Point mutations in a minibinder designed against a BclA C-terminal domain-containing protein

The target was a BclA C-terminal domain-containing protein from Bacillota.

Target sequence: MTNALSALNISAATVSVTSDGTNIPLPVQPYINGFTANASNTQFTVNQTGTYFISYVIKMTSGLPMSSRVTRNDTPILNSISTSSTSSNEYSVSFMQSLTAGDVLSLQIYGVNGTVTLQSGTGASLNIVRIA

Starting binder sequence: DIKMEKDIKEIEKISIKELKKAYKEEGESDKDVKEMVKMIKKQFKEFLKVLKKIQKKKKKKKQ

In silico complex, binder last:
Amino acid sequence: MTNALSALNISAATVSVTSDGTNIPLPVQPYINGFTANASNTQFTVNQTGTYFISYVIKMTSGLPMSSRVTRNDTPILNSISTSSTSSNEYSVSFMQSLTAGDVLSLQIYGVNGTVTLQSGTGASLNIVRIA
Amino acid sequence: DIKMEKDIKEIEKISIKELKKAYKEEGESDKDVKEMVKMIKKQFKEFLKVLKKIQKKKKKKKQ
Repeated sequence: MTNALSALNISAATVSVTSDGTNIPLPVQPYINGFTANASNTQFTVNQTGTYFISYVIKMTSGLPMSSRVTRNDTPILNSISTSSTSSNEYSVSFMQSLTAGDVLSLQIYGVNGTVTLQSGTGASLNIVRIA
Repeated sequence: DIKMEKDIKEIEKISIKELKKAYKEEGESDKDVKEMVKMIKKQFKEFLKVLKKIQKKKKKKKQ
């Protein structure tokens, strides 16, 4: 089977957002092949070089004027960025990205200082599939 | 490629099965389980859609 990650947060977790970025913990991982999660489930190391299709959804109980992204080795992936200028409570992006073995990925929210609560059951999902 | 499409569908099936088990153990509502399944299916549908576009481009170039 191809390399893939399905990682979620299904609880109503409270997340402290900072301007520099806060990694969302994704502790529920119903499928993981070719990725290694860190102890806090906030970082996922890519084990194989390839081309990946990445999709994430973040839903919160209330919105802040903030942004979402995926980072690679602490550097933002530009095609992953979604920005709300108002109080949007949902962020959804799908994109393709070439990754190298050893790259570390994180799902982040950033751009404000505050606290948000993930929507119970559907608050965060990160799905990645290697396509080449 | 039929193999890649099959792998993606199988990964979707495994992911949904394991998520339903996690929700059952946590005692989550049926509504939350249905919404999560819908979200995962939508994301996997996008994976297959992009894969099919890539495969069509390759076939047209060969023809």

All structures and effects described here were computed with a structural model and have not been checked by experiment.

The first candidate carried M36H, and its predicted binding was much weaker than that of the starting design. In the parent, M36 on the binder's second helix only grazed target L8, G121 and T122, while the mutant could not be placed on the target with confidence. Such light contacts hardly explain so large an effect, although a flexible, nonpolar side chain may suit this edge of the interface better than a rigid, polar ring. The starting design remained the parent.

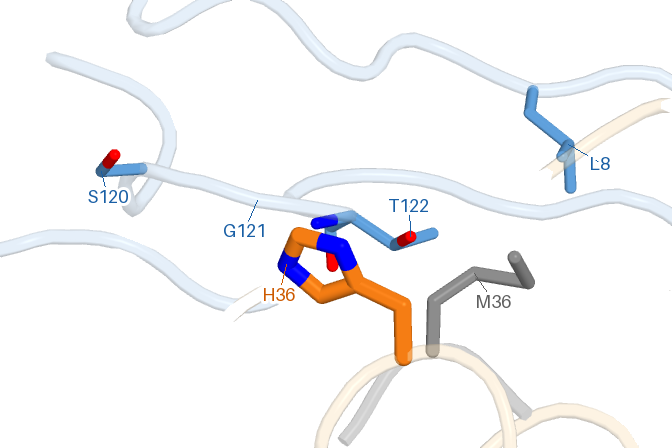
M36H near target L8, S120, G121 and T122, with the old side chain in gray, the new one in orange and target residues in blue. Only one of the repeated predictions is pictured each time, with dashes for its possible hydrogen bonds; the text follows the consensus of the predictions, so the two can differ.

E18K was predicted to be neutral. On the binder's first helix, E18 lay against target P30, and lysine kept that contact, while binder M4 picked up a contact with target R130. The indifference to a reversal of charge suggested that the proline met mainly the aliphatic stem that both side chains share. The mutation was not carried forward.

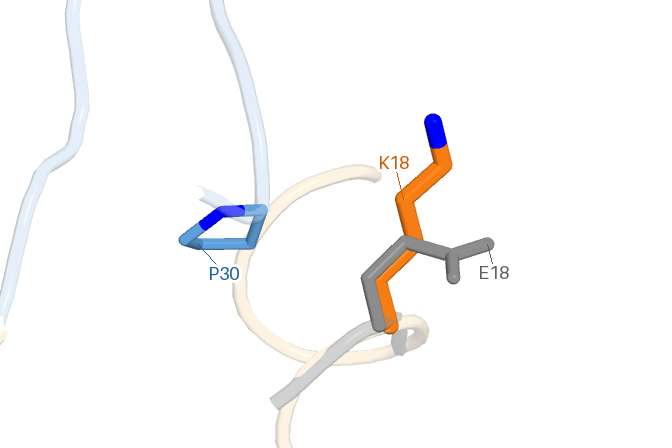
E18K beside target P30.

With I54Y, the modelled interaction was essentially unchanged. I54, toward the end of the second helix, had rested on target M96. The tyrosine instead reached I131 and A132 at the target's C terminus, and binder L51 also came into contact with I131. One set of nonpolar contacts appeared to have been traded for another of similar worth, and I54 was retained.

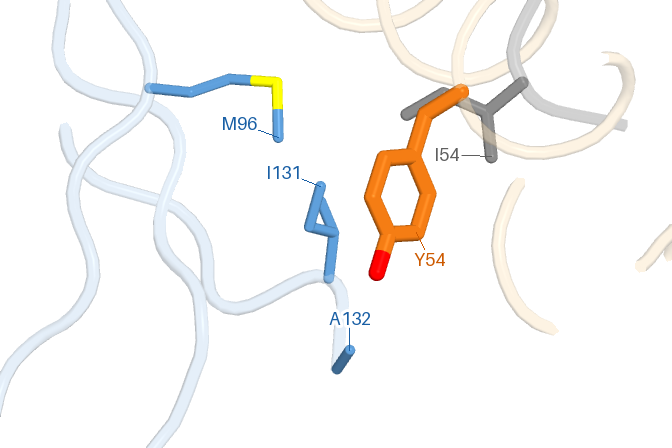
I54Y with target M96, I131 and A132.

The predicted effect of S15G was strongly negative. S15 on the first helix had sat against target P30, and no reliable binding pose was found with glycine in its place. Glycine leaves no side chain to meet the proline and also favors helices less than serine does, so either lost contact or a looser helix could have been responsible. The parent was kept.

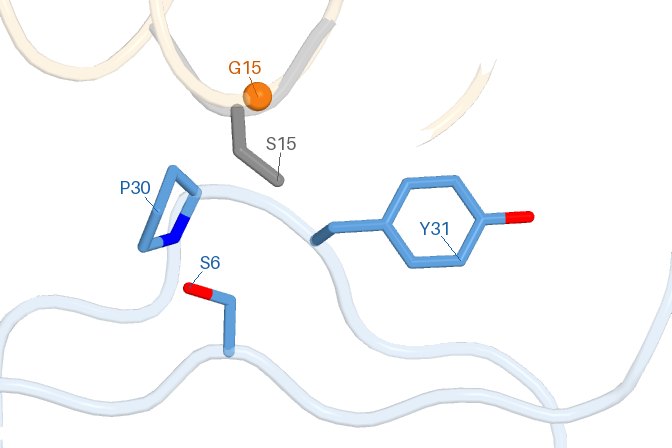
S15G, overlaid on the parent's pose, with target S6, P30 and Y31.

F47G was predicted to destabilize the complex severely. From the second helix, F47 had covered F53, S55, N127 and V129 on the target's strands, and the position of the glycine variant on the target was uncertain. Removing the entire side chain presumably left a cavity over the hydrophobic pair F53 and V129. The mutation was discarded.

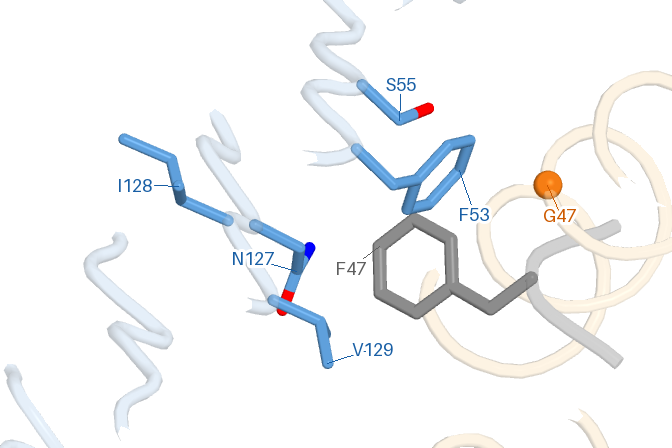
F47G with target F53, S55, N127, I128 and V129.

M36Q made the modelled interaction much weaker. The faint contacts of binder M36 with target L8, G121 and T122 gave way to a complex with no well-defined arrangement. Glutamine is about as long and flexible as methionine, so the polarity it shares with histidine was a likelier cause than shape. Methionine might also support the packing between the binder's own helices, but the interface contacts could not settle this. M36 stayed.

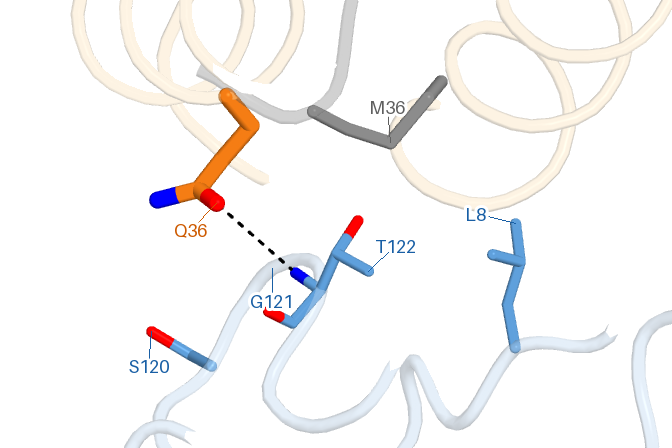
M36Q near target L8, S120, G121 and T122.

For I8M, predicted binding was far weaker. I8 on the first helix had touched a single target residue, V129, and the methionine variant did not dock convincingly. Because both residues are hydrophobic, the difference may have come from exchanging a compact, β-branched side chain for a longer and more mobile one, although that lone contact said little about the size of the loss. The parent was unchanged.

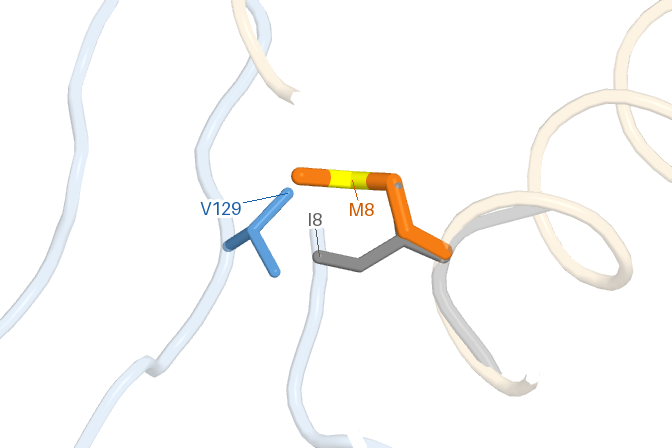
I8M beside target V129.

Y23H was predicted to be highly deleterious. Near the end of the first helix, Y23 had lain against target I10 and G121 and formed a hydrogen bond to the G121 backbone. With histidine, the model found no dependable pose. The smaller, more polar ring probably could neither cover I10 as well nor reach as far as the tyrosine hydroxyl. The mutation was not adopted.

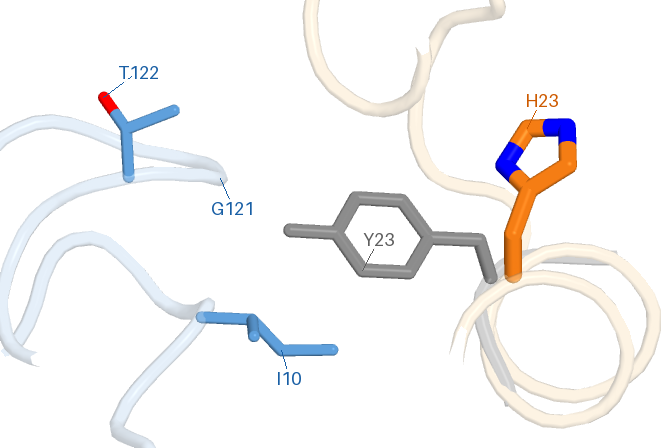
Y23H, overlaid on the parent's pose, with target I10, G121 and T122.

Q43L had a large negative predicted effect. Q43, in the middle of the second helix, had made hydrogen bonds to target S55, S125 and N127, as well as to the S55 backbone. The leucine variant could not be positioned reliably. A glutamine amide can both donate and accept hydrogen bonds, whereas leucine does neither and would likely cover this polar patch of the target's sheet without satisfying it. Q43 was retained.

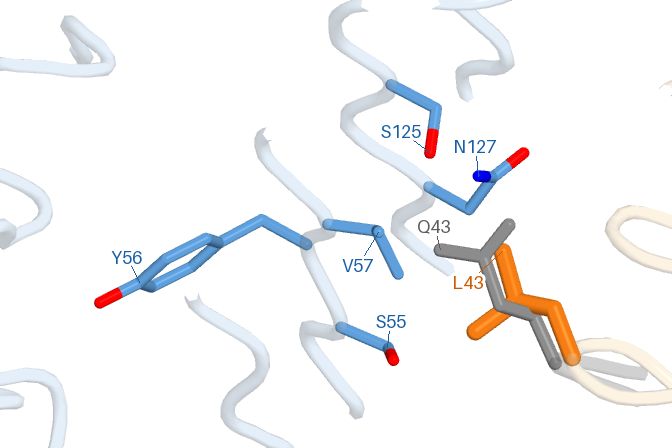
Q43L with target S55, Y56, V57, S125 and N127.

I8L weakened the modelled interaction clearly, though less than I8M had. The parent's contact between binder I8 and target V129 could not be followed in the mutant, whose pose was uncertain. Leucine has the same size and much the same hydrophobicity as isoleucine but branches one carbon further from the backbone. Both results therefore pointed to a preference for the shape of isoleucine in this parent, and it was kept.

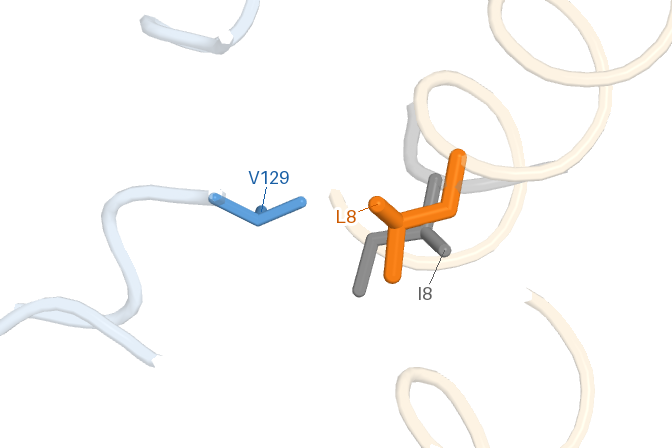
I8L beside target V129.

S15W was predicted to be strongly destabilizing to the complex. Where the small binder S15 had fitted against target P30, tryptophan yielded no trustworthy pose. The indole was probably too bulky for a spot where the helix runs close to the target. Taken with the glycine result, this suggested that the position needs a side chain, but a small one. The parent stood.

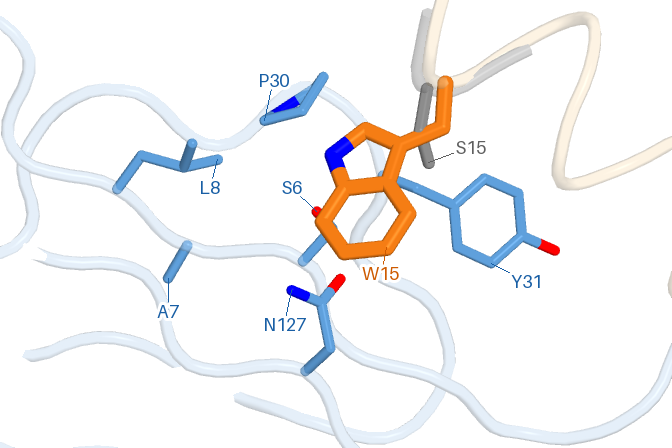
S15W, overlaid on the parent's pose, with target S6, A7, L8, P30, Y31 and N127.

With E28K, predicted binding became much stronger. E28, in the loop joining the binder's helices, had only brushed target I10 and S120. K28 formed hydrogen bonds to the backbone of both residues and also lay against I10. The lysine amine can donate to backbone carbonyls, which a charged glutamate cannot, and its long stem suits an isoleucine neighbor, so both features plausibly contributed. Nearby, binder Y23 lost its contact with target G121 and now made a hydrogen bond to T122. This candidate became the parent.

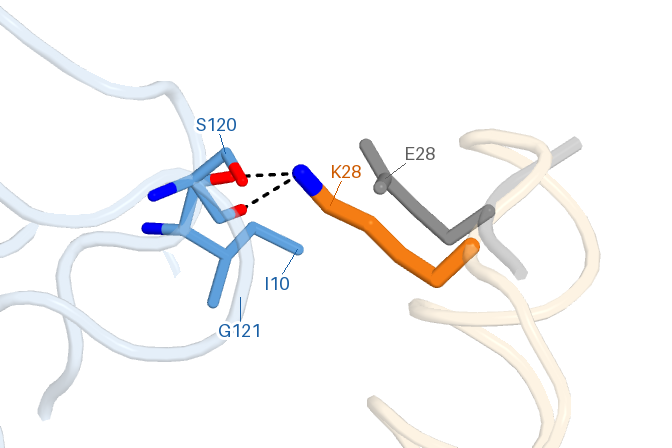
E28K with target I10, S120 and G121.

Y23H was tried again on the E28K parent, and the predicted effect was once more strongly negative. Binder Y23 had here been resting on target I10 and hydrogen bonding to T122, and the histidine variant again lacked a credible pose. The added hold of K28 on the same region evidently did not make up for the tyrosine, whose reach seemed to matter with either hydrogen-bond partner. Y23 was kept.

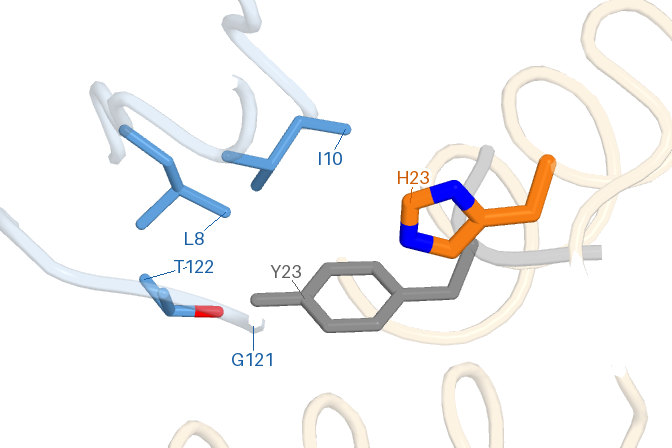
Y23H with target L8, I10, G121 and T122.

F47R made predicted binding far weaker. The contacts of binder F47 with target F53, S55, N127 and V129 were not replaced by any arrangement the model could support. Arginine supplies bulk, but it would bring a charge onto a partly hydrophobic surface with no acidic residue among those four to pair with it. Filling the space was apparently not enough, and the mutation was dropped.

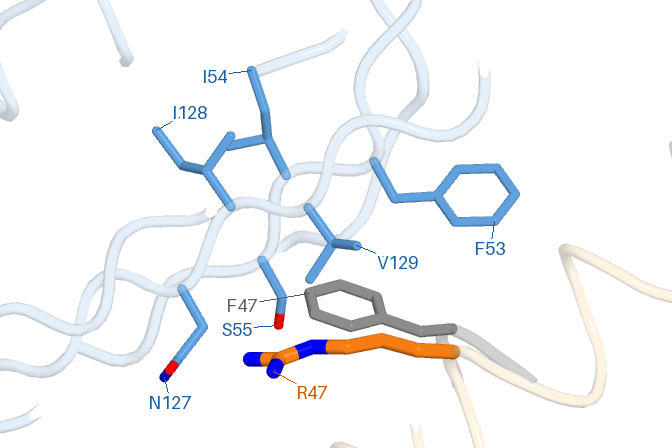
F47R, overlaid on the parent's pose, with target F53, I54, S55, N127, I128 and V129.

F47L was predicted to be clearly beneficial. Binder L47 kept the contacts with target F53 and V129 and gave up those with the polar S55 and N127. Elsewhere, binder I8 no longer touched target V129, and binder F44 no longer touched target N127. Since contacts were only lost, they did not by themselves explain the gain. One possibility is that leucine covered the hydrophobic pair without crowding the polar residues used by binder Q43. With the glycine and arginine results, this indicated a need for a nonpolar side chain, though not an aromatic one. The E28K/F47L candidate became the parent.

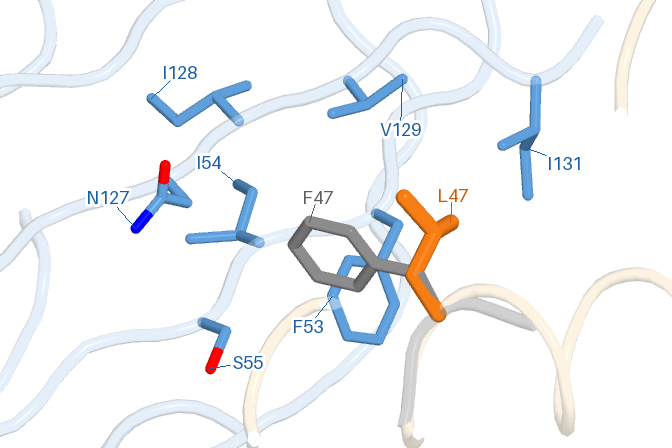
F47L with target F53, I54, S55, N127, I128, V129 and I131.

E18Q left the modelled interaction about as strong as in the parent. Binder Q18 lay against target P30 just as the glutamate had. Acidic, basic and uncharged side chains had thus all performed alike here, consistent with a contact made through the stem while the tip remained in solvent. E18 was left in place.

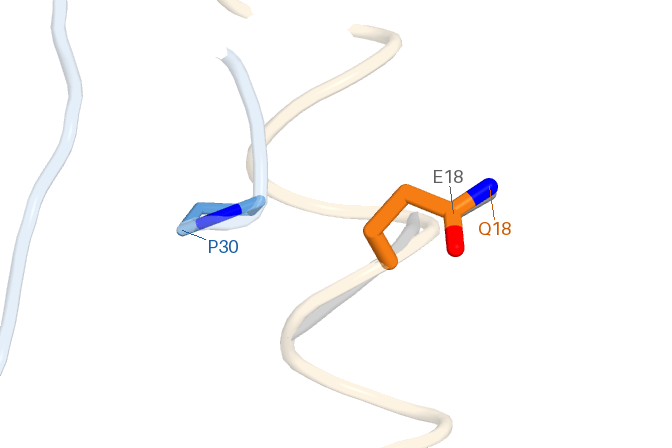
E18Q beside target P30.

M39Y was predicted to destabilize the complex markedly. On the second helix, M39 had spanned target V57, K59 and T122. The tyrosine kept V57, lost the other two, and instead met target S125 and formed a hydrogen bond to it. Binder Q43, one helical turn away, lost its hydrogen bond to the target's S55 backbone and its contact with V57. The rigid ring appeared to intrude on the glutamine's site, so that the new hydrogen bond cost more than it returned. The parent was retained.

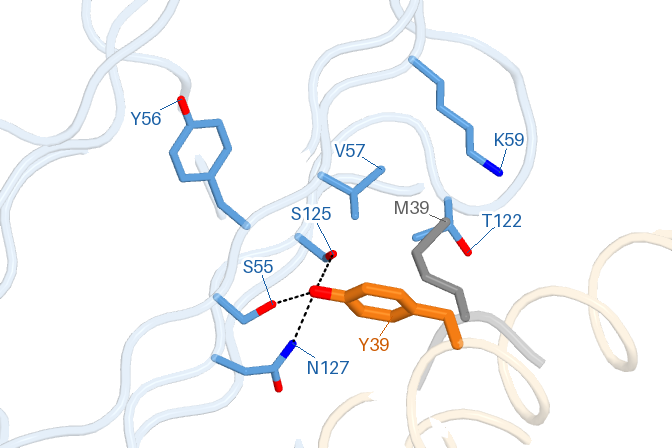
M39Y with target S55, Y56, V57, K59, T122, S125 and N127.

The modelled interaction was much weaker with Y23L. Binder L23 still rested on target I10 but could not make the tyrosine's hydrogen bond to T122. Binder E35 gained a contact with target T122 and binder M36 with target L8 and G121, while binder S15 lost target P30, suggesting that the binder had shifted. As with histidine, a shorter side chain seemed unable to combine nonpolar coverage with a far-reaching polar group. The mutation was not kept.

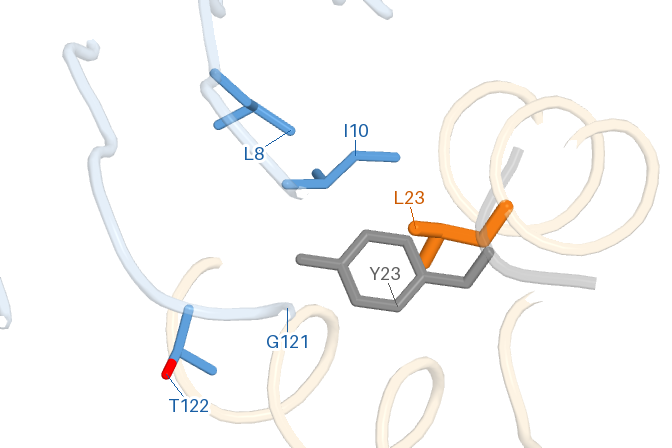
Y23L with target L8, I10, G121 and T122.

The best design overall was E28K/F47L. Its predicted binding was much stronger than that of the starting design, and its interface was modelled with confidence.

Final binder sequence: DIKMEKDIKEIEKISIKELKKAYKEEGKSDKDVKEMVKMIKKQFKELLKVLKKIQKKKKKKKQ

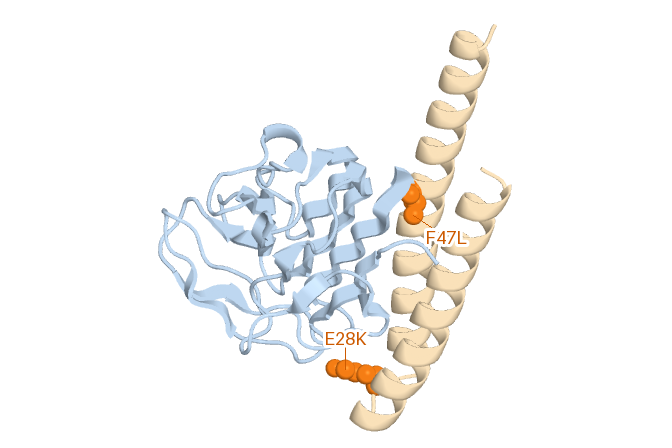
The final complex, with the target in pale blue, the binder in pale orange and the side chains that differ from the start as orange spheres.

Against this target, the predictions favor a binder that matches nonpolar and polar patches separately. Binder position 47 favors a medium-sized hydrophobic side chain such as leucine over target F53 and V129, and position 43 a glutamine that hydrogen bonds to target S55, S125 and N127. A flexible methionine at position 39 covers target V57, K59 and T122 while leaving that network intact. Around target I10, the model favors tyrosine at binder position 23, reaching target T122, and lysine at position 28, donating a hydrogen bond to the target backbone. Position 15 suits a small side chain against target P30. Isoleucine at 8 and methionine at 36 were preferred to the alternatives tried, for reasons their sparse contacts leave open, whereas positions 18 and 54 tolerated the changes tested. The predictions argue against glycine or a charge at 47, a hydrophobic replacement at 43, a bulky ring at 39, shorter side chains at 23, polar residues at 36, and either glycine or great bulk at 15.